# Designing a minibinder against a DUF4376 domain-containing protein

The target is a DUF4376 domain-containing protein from Oscillospiraceae; the chain modelled here may be a single domain of it.

Target sequence: MKIIKFQIVSEKNYGTEEKPDLRQVFNDKQCKYTETAYADALKEAYNGEVTVEDIPDTRPLHEIKSERQAENKAALAAWLASHPLTWLDGKRYGVEEQDQNELALNLMQYQANKAAGQPAVLEWHAQKEECRAFEEPEYTALSIAISAYVYPYRRYQEKIKAAIYNARTAEAVEAVVIDYAGVIVEEGDADV

The site combines three kinds of surface. A helical stretch runs from Pro137 to Arg155 and offers small or greasy residues (Ala141, Ile144, Ala145, Ala148) along with Tyr151. Beside it lie the strand residues Leu85, Thr86 and Trp87, followed by Leu88 and Asp89 in a loop. Acidic loop residues sit around the edges, among them Glu135, Glu186 and Asp189.

The binder is a 63-residue minibinder made of three helices.

Starting design: SEEQAKAFFRRFLRYGRETGLPEEAEELAVELLAFILVKLEGLSPEEAERRAEEFMEEWRRRR

Predicted structure:
């Protein structure tokens, strides 16, 4: 496992308010390596001096796996957040887990209200827009389009979850590649 | 456009096959595609239904 090591500097007054004695105080910092953490360390480090050290991961295997599973979940969340669906109206619709859950609950609530003879309104929104009314067939078409859009990525996530689960060493867990940008998504092969 | 709508429904139909619900996906796709062609593409209901059936026949032949 790779770790980032660097020093930060601060000032401490070893004197009094009337007769200050200001000295530099150095504090050692370390954290797990990520590209973002390394870039942040370069900005914060005294003299921009940062070292990367490869050390044995001594944590129990189940903790290493749990961390890797969380990284996989976060990678999918980030991918979906940055890749909305462009619908037939030319607008972009969110496809994150929360969007999917709310879309389904909204339809269930609409159908329950109709069945109970209550007022029923089916509204949804494109990104950065106010809600608009949908006819139920259009809402359903958008909902299934989102499900079909997300499915290849969810299938890939389950493949990665299984690979992490079945890994027998820390090295094998670390070796699992997580790459949502590399997922192949086809629109029906020879359709056009 | 009609072609964009068909592309969305081809993806959905593949999803139906992969998840073990191909007939349910086909029934839903025919109905929804016809609606979309009327509402968003301005076709008559009769023409939209005809084109949705043709689309489904083409899909079924692709096995």
């Amino acid at each position: 496992m790779k770790i980032i090591k660097f020093q930060i500097v601060s000032e401490k007054n070893y004197g009094t308010e009337e007769k200050p004695d200001l000295r530099q105080v150095f504090n050692d910092k370390q954290c797990k390596y990520t590209e973002t953490a390394y870039a942040d360390a370069l900005k914060e480090a005294y003299n921009g001096e940062v070292t990367v050290e490869d050390i044995p991961d001594t944590r129990p295997l189940h903790e290493i796996k749990s961390e890797r599973q969380a990284e996989n979940k976060a990678a999918l969340a980030a991918w979906l957040a940055s890749h909305p669906l462009t619908w037939l109206d030319g607008k972009r619709y969110g496809v994150e887990e929360q969007d999917q859950n709310e879309l389904a609950l909204n339809l269930m609530q609409y159908q329950a209200n109709k069945a109970a003879g209550q007022p029923a309104v089916l509204e949804w929104h494109a990104q950065k827009e106010e809600c608009r009314a949908f006819e139920e067939p259009e809402y359903t078409a958008l909902s299934i389009a989102i499900s079909a859009y997300v499915y290849p990525y969810r299938r890939y996530q389950e493949k990665i979850k299984a690979a992490i689960y079945n890994a027998r060493t820390a090295e094998a867990v670390e070796a699992v590649v997580i790459d949502y940008a590399g997922v192949i998504v086809e629109e029906g092969d020879a359709d056009v | 456009s009609e072609e964009q709508a068909k592309a969305f429904f081809r993806r959905f139909l593949r999803y139906g096959r992969e998840t073990g619900l191909p007939e349910e996906a086909e029934e839903l796709a025919v109905e929804l595609l016809a609606f979309i062609l009327v509402k968003l593409e301005g076709l008559s209901p009769e023409e939209a239904e005809r084109r949705a059936e043709e689309f489904m026949e083409e899909w079924r032949r692709r096995r």

In the starting model, helix 1 and helix 2 make most of the contacts, and helix 3 adds a salt bridge from Arg62 to the target's Asp191. Each round tries one or two substitutions on the incumbent, the best design so far. Structures and outcomes alike are computed; nobody has measured binding here.

## Round 1: valine in place of Phe35, lysine in place of Arg62

The outcome of this pair for predicted engagement of the target is a large loss, so the starting design remains the incumbent. Phe35, on helix 2, packs against the target's Glu135, Pro137 and Glu138, while Arg62, on helix 3, pairs with Asp191. The new model does not settle where either replacement sits. Valine offers less surface than phenylalanine, which may contribute, but lysine keeps the positive charge, and the pair cannot be separated.

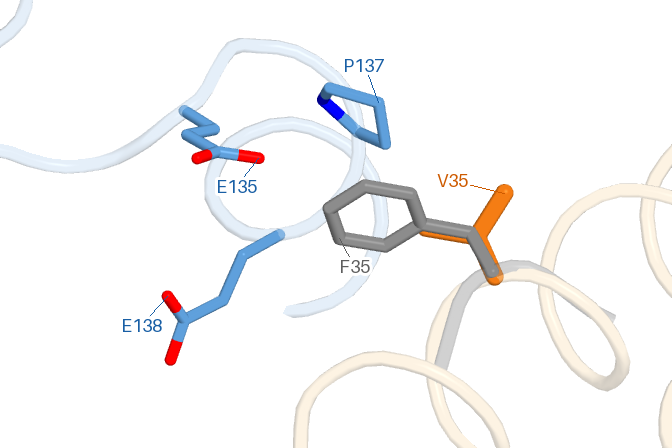
Valine in place of Phe35 near the target's Glu135, Pro137 and Glu138, with the old side chain gray, the new one orange and the target blue. Throughout, dashed lines are the polar contacts of just the one model drawn; some don't hold up in repeat predictions, and the text doesn't count them.

## Round 2: tryptophan in place of Phe12, leucine in place of Glu18

Scored on the starting design, the double variant gets a clear verdict: strongly detrimental to predicted binding. The incumbent stays. Both positions are on helix 1. Phe12 packs on the target's Ile144, and Glu18 lies against Tyr151 while forming a salt bridge with Arg155. Neither new side chain has a reliable position in the model. Leucine cannot replace the lost charge, a plausible part of the problem, though the larger tryptophan may matter as much.

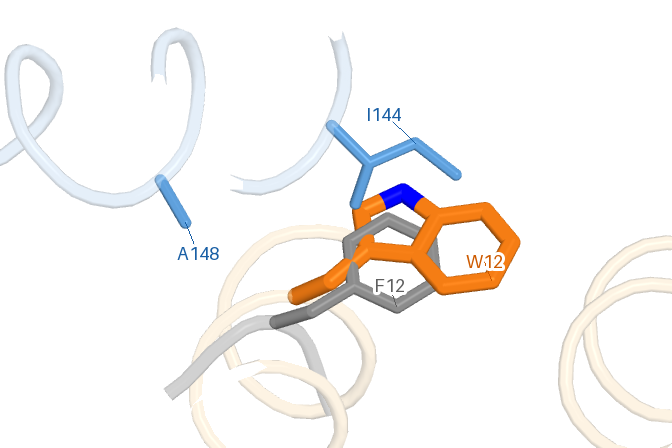
Tryptophan in place of Phe12, shown with the target's Ile144 and Ala148.

## Round 3: alanine in place of Lys39, alanine in place of Arg62

Benchmarked against the incumbent, the double-alanine variant ranks far lower for predicted binding and is not carried forward. Lys39 on helix 2 and Arg62 on helix 3 form salt bridges with the target's Glu135 and Asp191. Alanine is uncharged and can form neither, a likely reason for the drop. The placement of both alanines is uncertain, and the round does not show which lysine or arginine contact matters more.

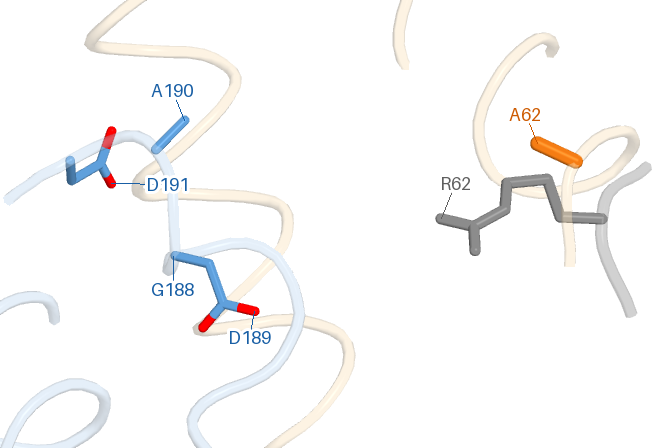
Alanine in place of Arg62, shown with the target's Gly188, Asp189, Ala190 and Asp191.

## Round 4: tyrosine in place of Phe35

For the tyrosine variant, binding to the target probably persists about unchanged, and the starting design stays the incumbent. Tyr35 keeps the packing of Phe35 on the target's Glu135, Pro137 and Glu138 and adds a hydrogen bond to Glu135. Nearby, Ile36 loses its contact with Ala141. The aromatic ring is preserved, which may be why the polar addition makes little difference.

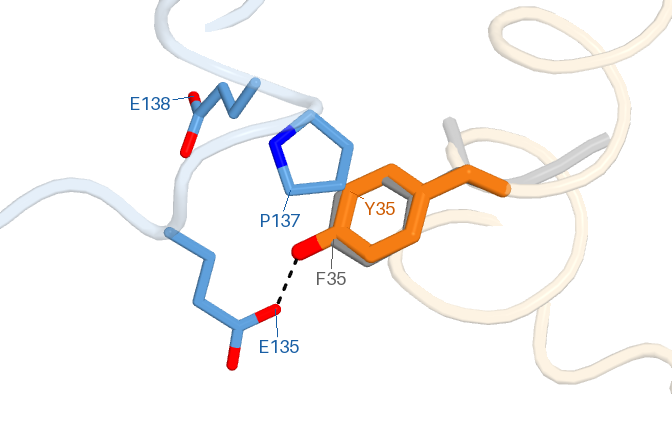
Tyrosine in place of Phe35, shown with the target's Glu135, Pro137 and Glu138.

## Round 5: tyrosine in place of Leu40

The outcome of this substitution for predicted engagement of the target is an improvement, and the Tyr40 design becomes the incumbent. Leu40, on helix 2, packs only on the target's Leu88. Tyr40 keeps that contact, extends to Asp89 and Glu138, and hydrogen-bonds to Glu138. Lys39 now also packs on Glu138 and forms a salt bridge with it, while Tyr15 loses its contact with Ser147. A larger side chain that is both aromatic and polar plausibly suits this mix of greasy and acidic neighbors.

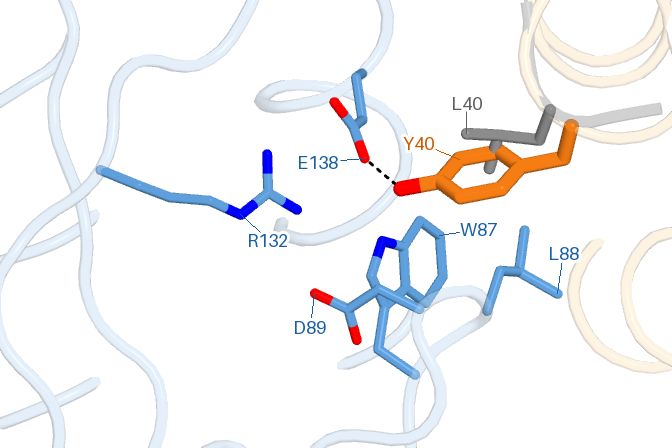
Tyrosine in place of Leu40, shown with the target's Trp87, Leu88, Asp89, Arg132 and Glu138.

## Round 6: histidine in place of Phe8, tyrosine in place of Phe35

Scored on the Tyr40 design, the pair earns a verdict of beneficial for predicted binding, and it is carried forward as the new incumbent. His8, on helix 1, packs on the same target residues as Phe8 did: Leu85, Trp87, Leu88 and Ala145. Tyr35 again adds a hydrogen bond to Glu135 while keeping its packing, and Tyr15 regains Ser147. The contact at position 8 looks the same before and after, so it does not explain the gain, and this round alone cannot divide the credit.

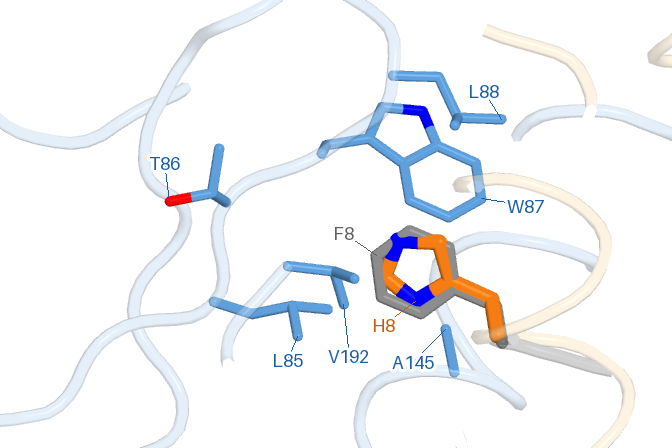
Histidine in place of Phe8, shown with the target's Leu85, Thr86, Trp87, Leu88, Ala145 and Val192.

## Round 7: valine in place of Phe9

Benchmarked against the incumbent, the Val9 variant ranks lower for predicted binding, so it is dropped. Phe9, on helix 1, only grazes the target's Ala141 and Ile144, and Val9 has no lasting contact at all. His8 gains a hydrogen bond to the backbone of Thr86 and Tyr40 gains one to Trp87, yet His8 loses Ala145, and Leu32 loses Pro137 and Thr140. Valine is smaller, and the space it leaves may unsettle the packing nearby.

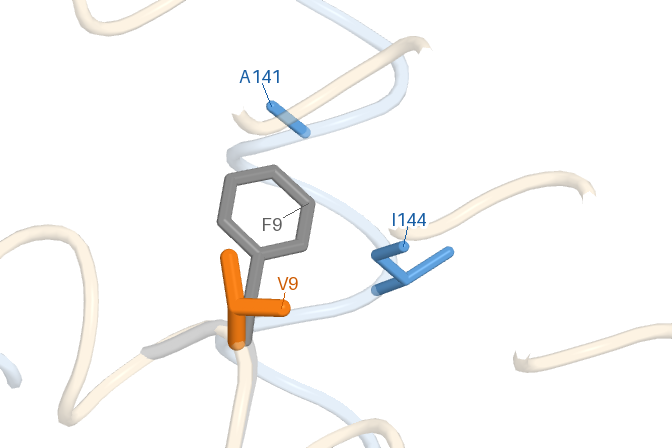
Valine in place of Phe9, shown with the target's Ala141 and Ile144.

## Round 8: phenylalanine in place of Tyr35

For the Phe35 variant, binding to the target probably persists about unchanged, so the incumbent is kept. The hydrogen bond to the target's Glu135 disappears, but packing on Glu135, Pro137 and Glu138 remains. As in Round 4, the ring seems to count for more than the hydroxyl. This variant is also the Round 6 pair without its tyrosine, which suggests that histidine at position 8 supplies most of that round's gain.

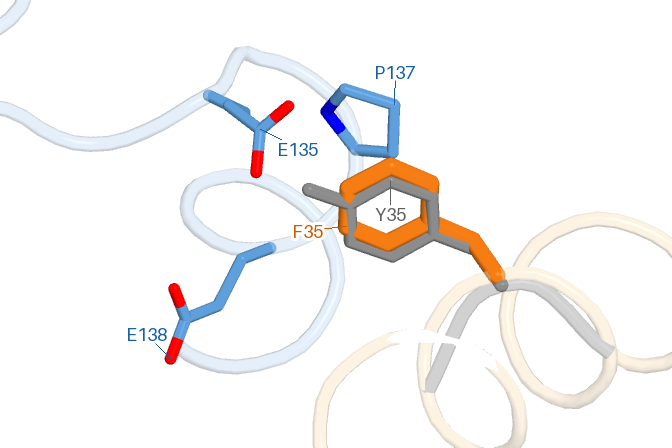
Phenylalanine in place of Tyr35, shown with the target's Glu135, Pro137 and Glu138.

## Round 9: tyrosine in place of His8

The outcome of this substitution for predicted engagement of the target is a loss, and His8 stays in the incumbent. Tyr8 still packs on the target's Leu85, Trp87, Leu88 and Ala145, and it even gains a hydrogen bond to the backbone of Thr86. Arg14 gains one to the backbone of Glu187, while Tyr15 loses Ser147. These contacts do not account for the result. Histidine is smaller than either phenylalanine or tyrosine, so a limit on size here is possible.

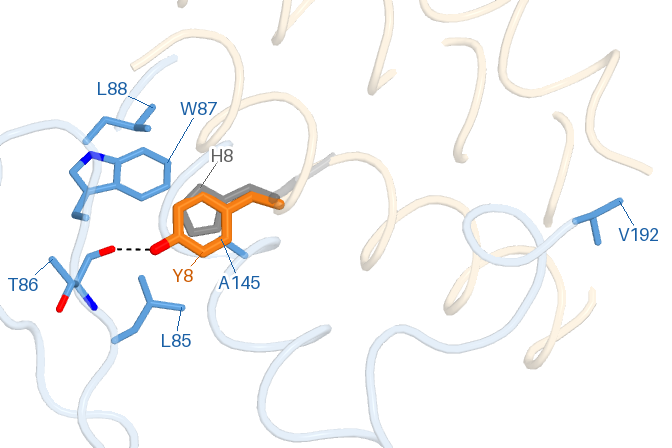
Tyrosine in place of His8, shown with the target's Leu85, Thr86, Trp87, Leu88, Ala145 and Val192.

## Round 10: tyrosine in place of Phe9, glutamate in place of Leu28

Scored on the incumbent, the double variant receives a strongly detrimental verdict for predicted binding and goes no further. Tyr9 makes only a marginal contact with the target's Ala141. Leu28, on helix 2, packs on Ile144, whereas Glu28 finds no stable partner. Tyr15 loses Ser147 and Ala148, and Ile36 loses Ala141. A charged side chain is a poor match for greasy Ile144, which may explain part of the loss; the share due to Tyr9 is unknown.

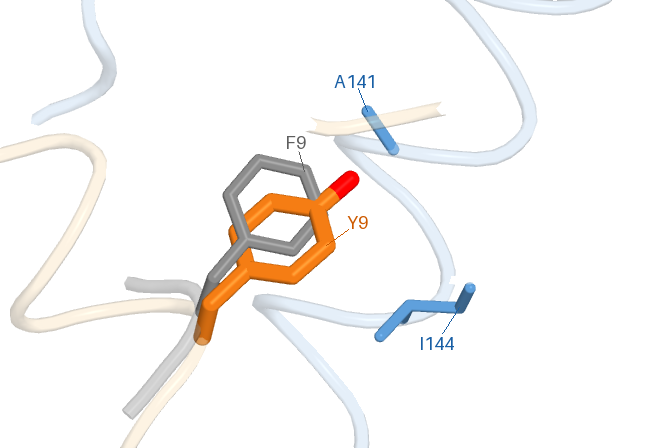
Tyrosine in place of Phe9, shown with the target's Ala141 and Ile144.

## Round 11: tyrosine in place of Phe9, phenylalanine in place of Glu18

Benchmarked against the incumbent, this pair ranks far lower for predicted binding, and the incumbent stands. Glu18 packs on the target's Tyr151 and pairs with Arg155; Phe18 has no steady contact. Tyr9 again just grazes Ala141. Tyr15 picks up Pro152 and Arg17 picks up Tyr151, but Tyr15 loses Ser147, Thr19 loses Tyr151 and Leu28 loses Ile144. Losing the negative charge opposite Arg155 probably hurts, though Tyr9 may share the blame.

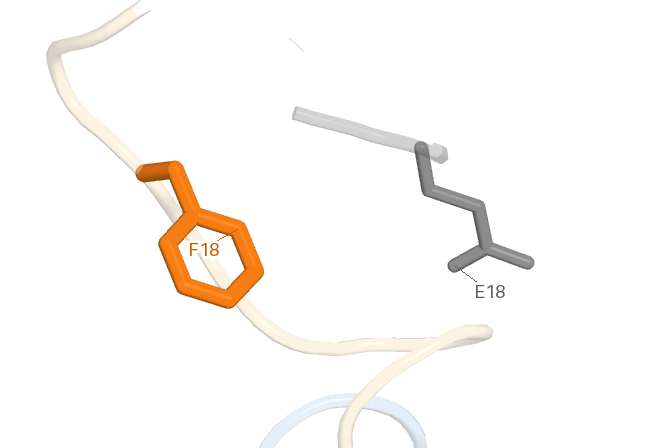
Phenylalanine in place of Glu18, with the old binder laid onto the new pose and no target residue close enough to be drawn.

## Round 12: glutamine in place of Leu32

For the Gln32 variant, binding to the target probably deteriorates by a large margin, so Leu32 stays. On helix 2, Leu32 packs on the target's Pro137, Thr140 and Ala141; Gln32 makes only faint contact with the same three. His8 gains a hydrogen bond to the backbone of Thr86, and Tyr15 loses Ser147. The likely reason is that a polar side chain replaces a greasy one where the design depends on close packing.

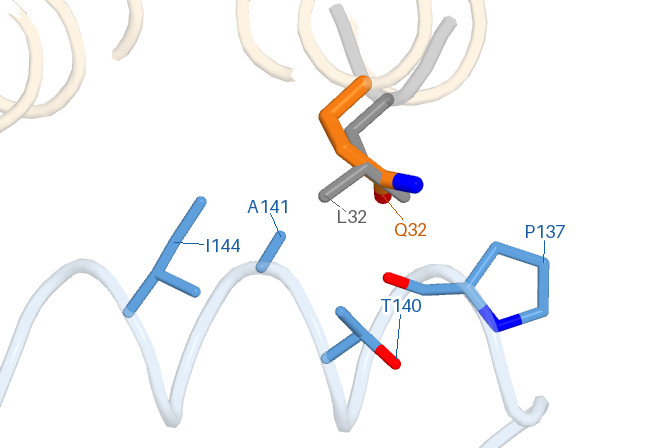
Glutamine in place of Leu32, shown with the target's Pro137, Thr140, Ala141 and Ile144.

## Round 13: phenylalanine in place of Arg11

The outcome of this substitution for predicted engagement of the target is a large loss, and the incumbent is unchanged. Arg11, on helix 1, lies only lightly against the target's Ala148, Gly188 and Asp189. Phe11 packs on Ala148 and Tyr151, but Tyr15 loses Ser147 and Ala148, and Glu18 loses its packing on Tyr151. The bulky ring perhaps crowds out neighbors that already use this surface.

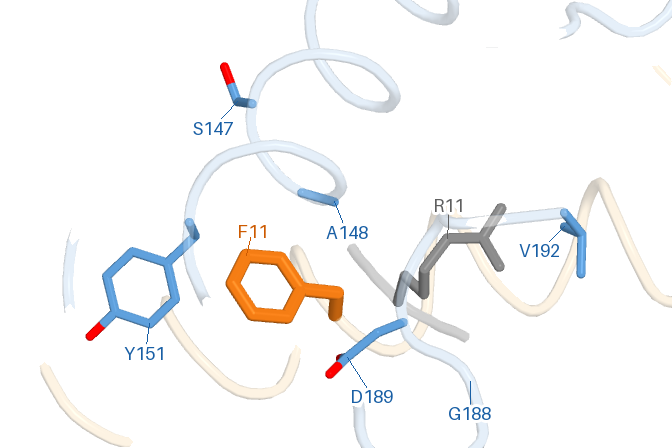
Phenylalanine in place of Arg11, shown with the target's Ser147, Ala148, Tyr151, Gly188, Asp189 and Val192.

## Round 14: tyrosine in place of Phe9, alanine in place of Phe12

Scored on the incumbent, this pair also gets a verdict: strongly detrimental to predicted binding, and not carried forward. Phe9 grazes the target's Ala141 and Ile144, and Phe12 packs on Ile144. The model places neither replacement reliably. Alanine removes most of the greasy bulk facing Ile144, a plausible cause, but the two changes are not tested apart.

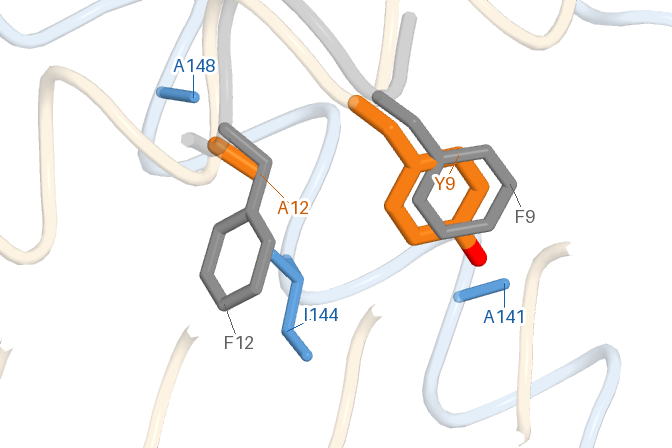
Tyrosine in place of Phe9 and alanine in place of Phe12, shown with the target's Ala141, Ile144 and Ala148.

## Round 15: tyrosine in place of Ala5, aspartate in place of Arg14

Benchmarked against the incumbent, the pair ranks far lower for predicted binding and is set aside. Both positions are on helix 1. Tyr5 keeps Ala5's packing on the target's Leu88. Arg14 forms a salt bridge with Glu186, whereas Asp14 puts a second negative charge near it. His8 loses Leu88, Tyr15 loses Ser147 and Ala148, and Lys39 comes close to the like-charged Arg132. Charge repulsion at position 14 is a likely contributor, but Tyr5 is not cleared.

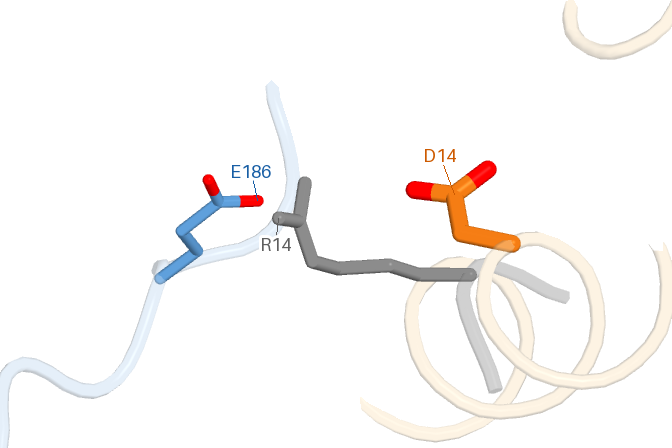
Aspartate in place of Arg14, shown with the target's Glu186.

## Round 16: valine in place of Leu28

For the Val28 variant, binding to the target probably persists about unchanged, and the incumbent remains in place. Leu28 packs on the target's Ile144; the shorter Val28 only brushes it. Both side chains are greasy, which may be why the predicted cost is negligible.

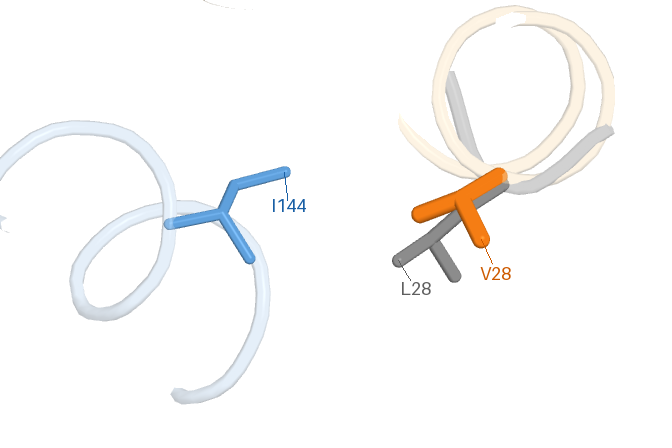
Valine in place of Leu28, shown with the target's Ile144.

## The final design

The best design overall is the one from Round 6, carrying His8, Tyr35 and Tyr40. It is predicted to bind far better than the starting design.

Final design: SEEQAKAHFRRFLRYGRETGLPEEAEELAVELLAYILVKYEGLSPEEAERRAEEFMEEWRRRR

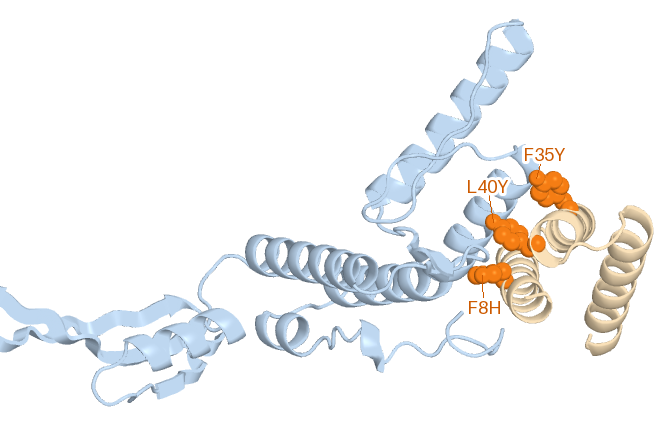
The whole final complex, with the target pale blue, the binder pale orange and the side chains that differ from the start shown as orange spheres.

## What this target wants from a binder

The predictions favor a greasy core on helices 1 and 2, facing the target's helical stretch. Leu32 is its clearest anchor, since glutamine there is costly. Position 28 accepts leucine or valine; glutamate looks unsuitable, but was tried only alongside Tyr9. Phe9 is worth keeping despite its slight contact, as valine lowers the ranking, while tyrosine there appears only in failing pairs. Phe12 also seems best kept, though both of its replacements came with a second change.

Around Leu88 and Glu138, the predictions favor tyrosine over leucine at position 40. Position 35 takes phenylalanine or tyrosine equally well, so an aromatic ring appears sufficient. Position 8 favors histidine over the larger tyrosine and, by inference across rounds, over phenylalanine.

At the edges, charge should complement the target: a positive side chain at position 14 opposite Glu186, one at position 39 near Glu135 and Glu138, and a negative one at position 18 opposite Arg155. Each of these rests on paired substitutions, so the individual contributions remain uncertain. Position 11 is best left without a bulky aromatic, which is predicted to cost binding even though it gains contacts of its own. More contact at one position does not guarantee a better design.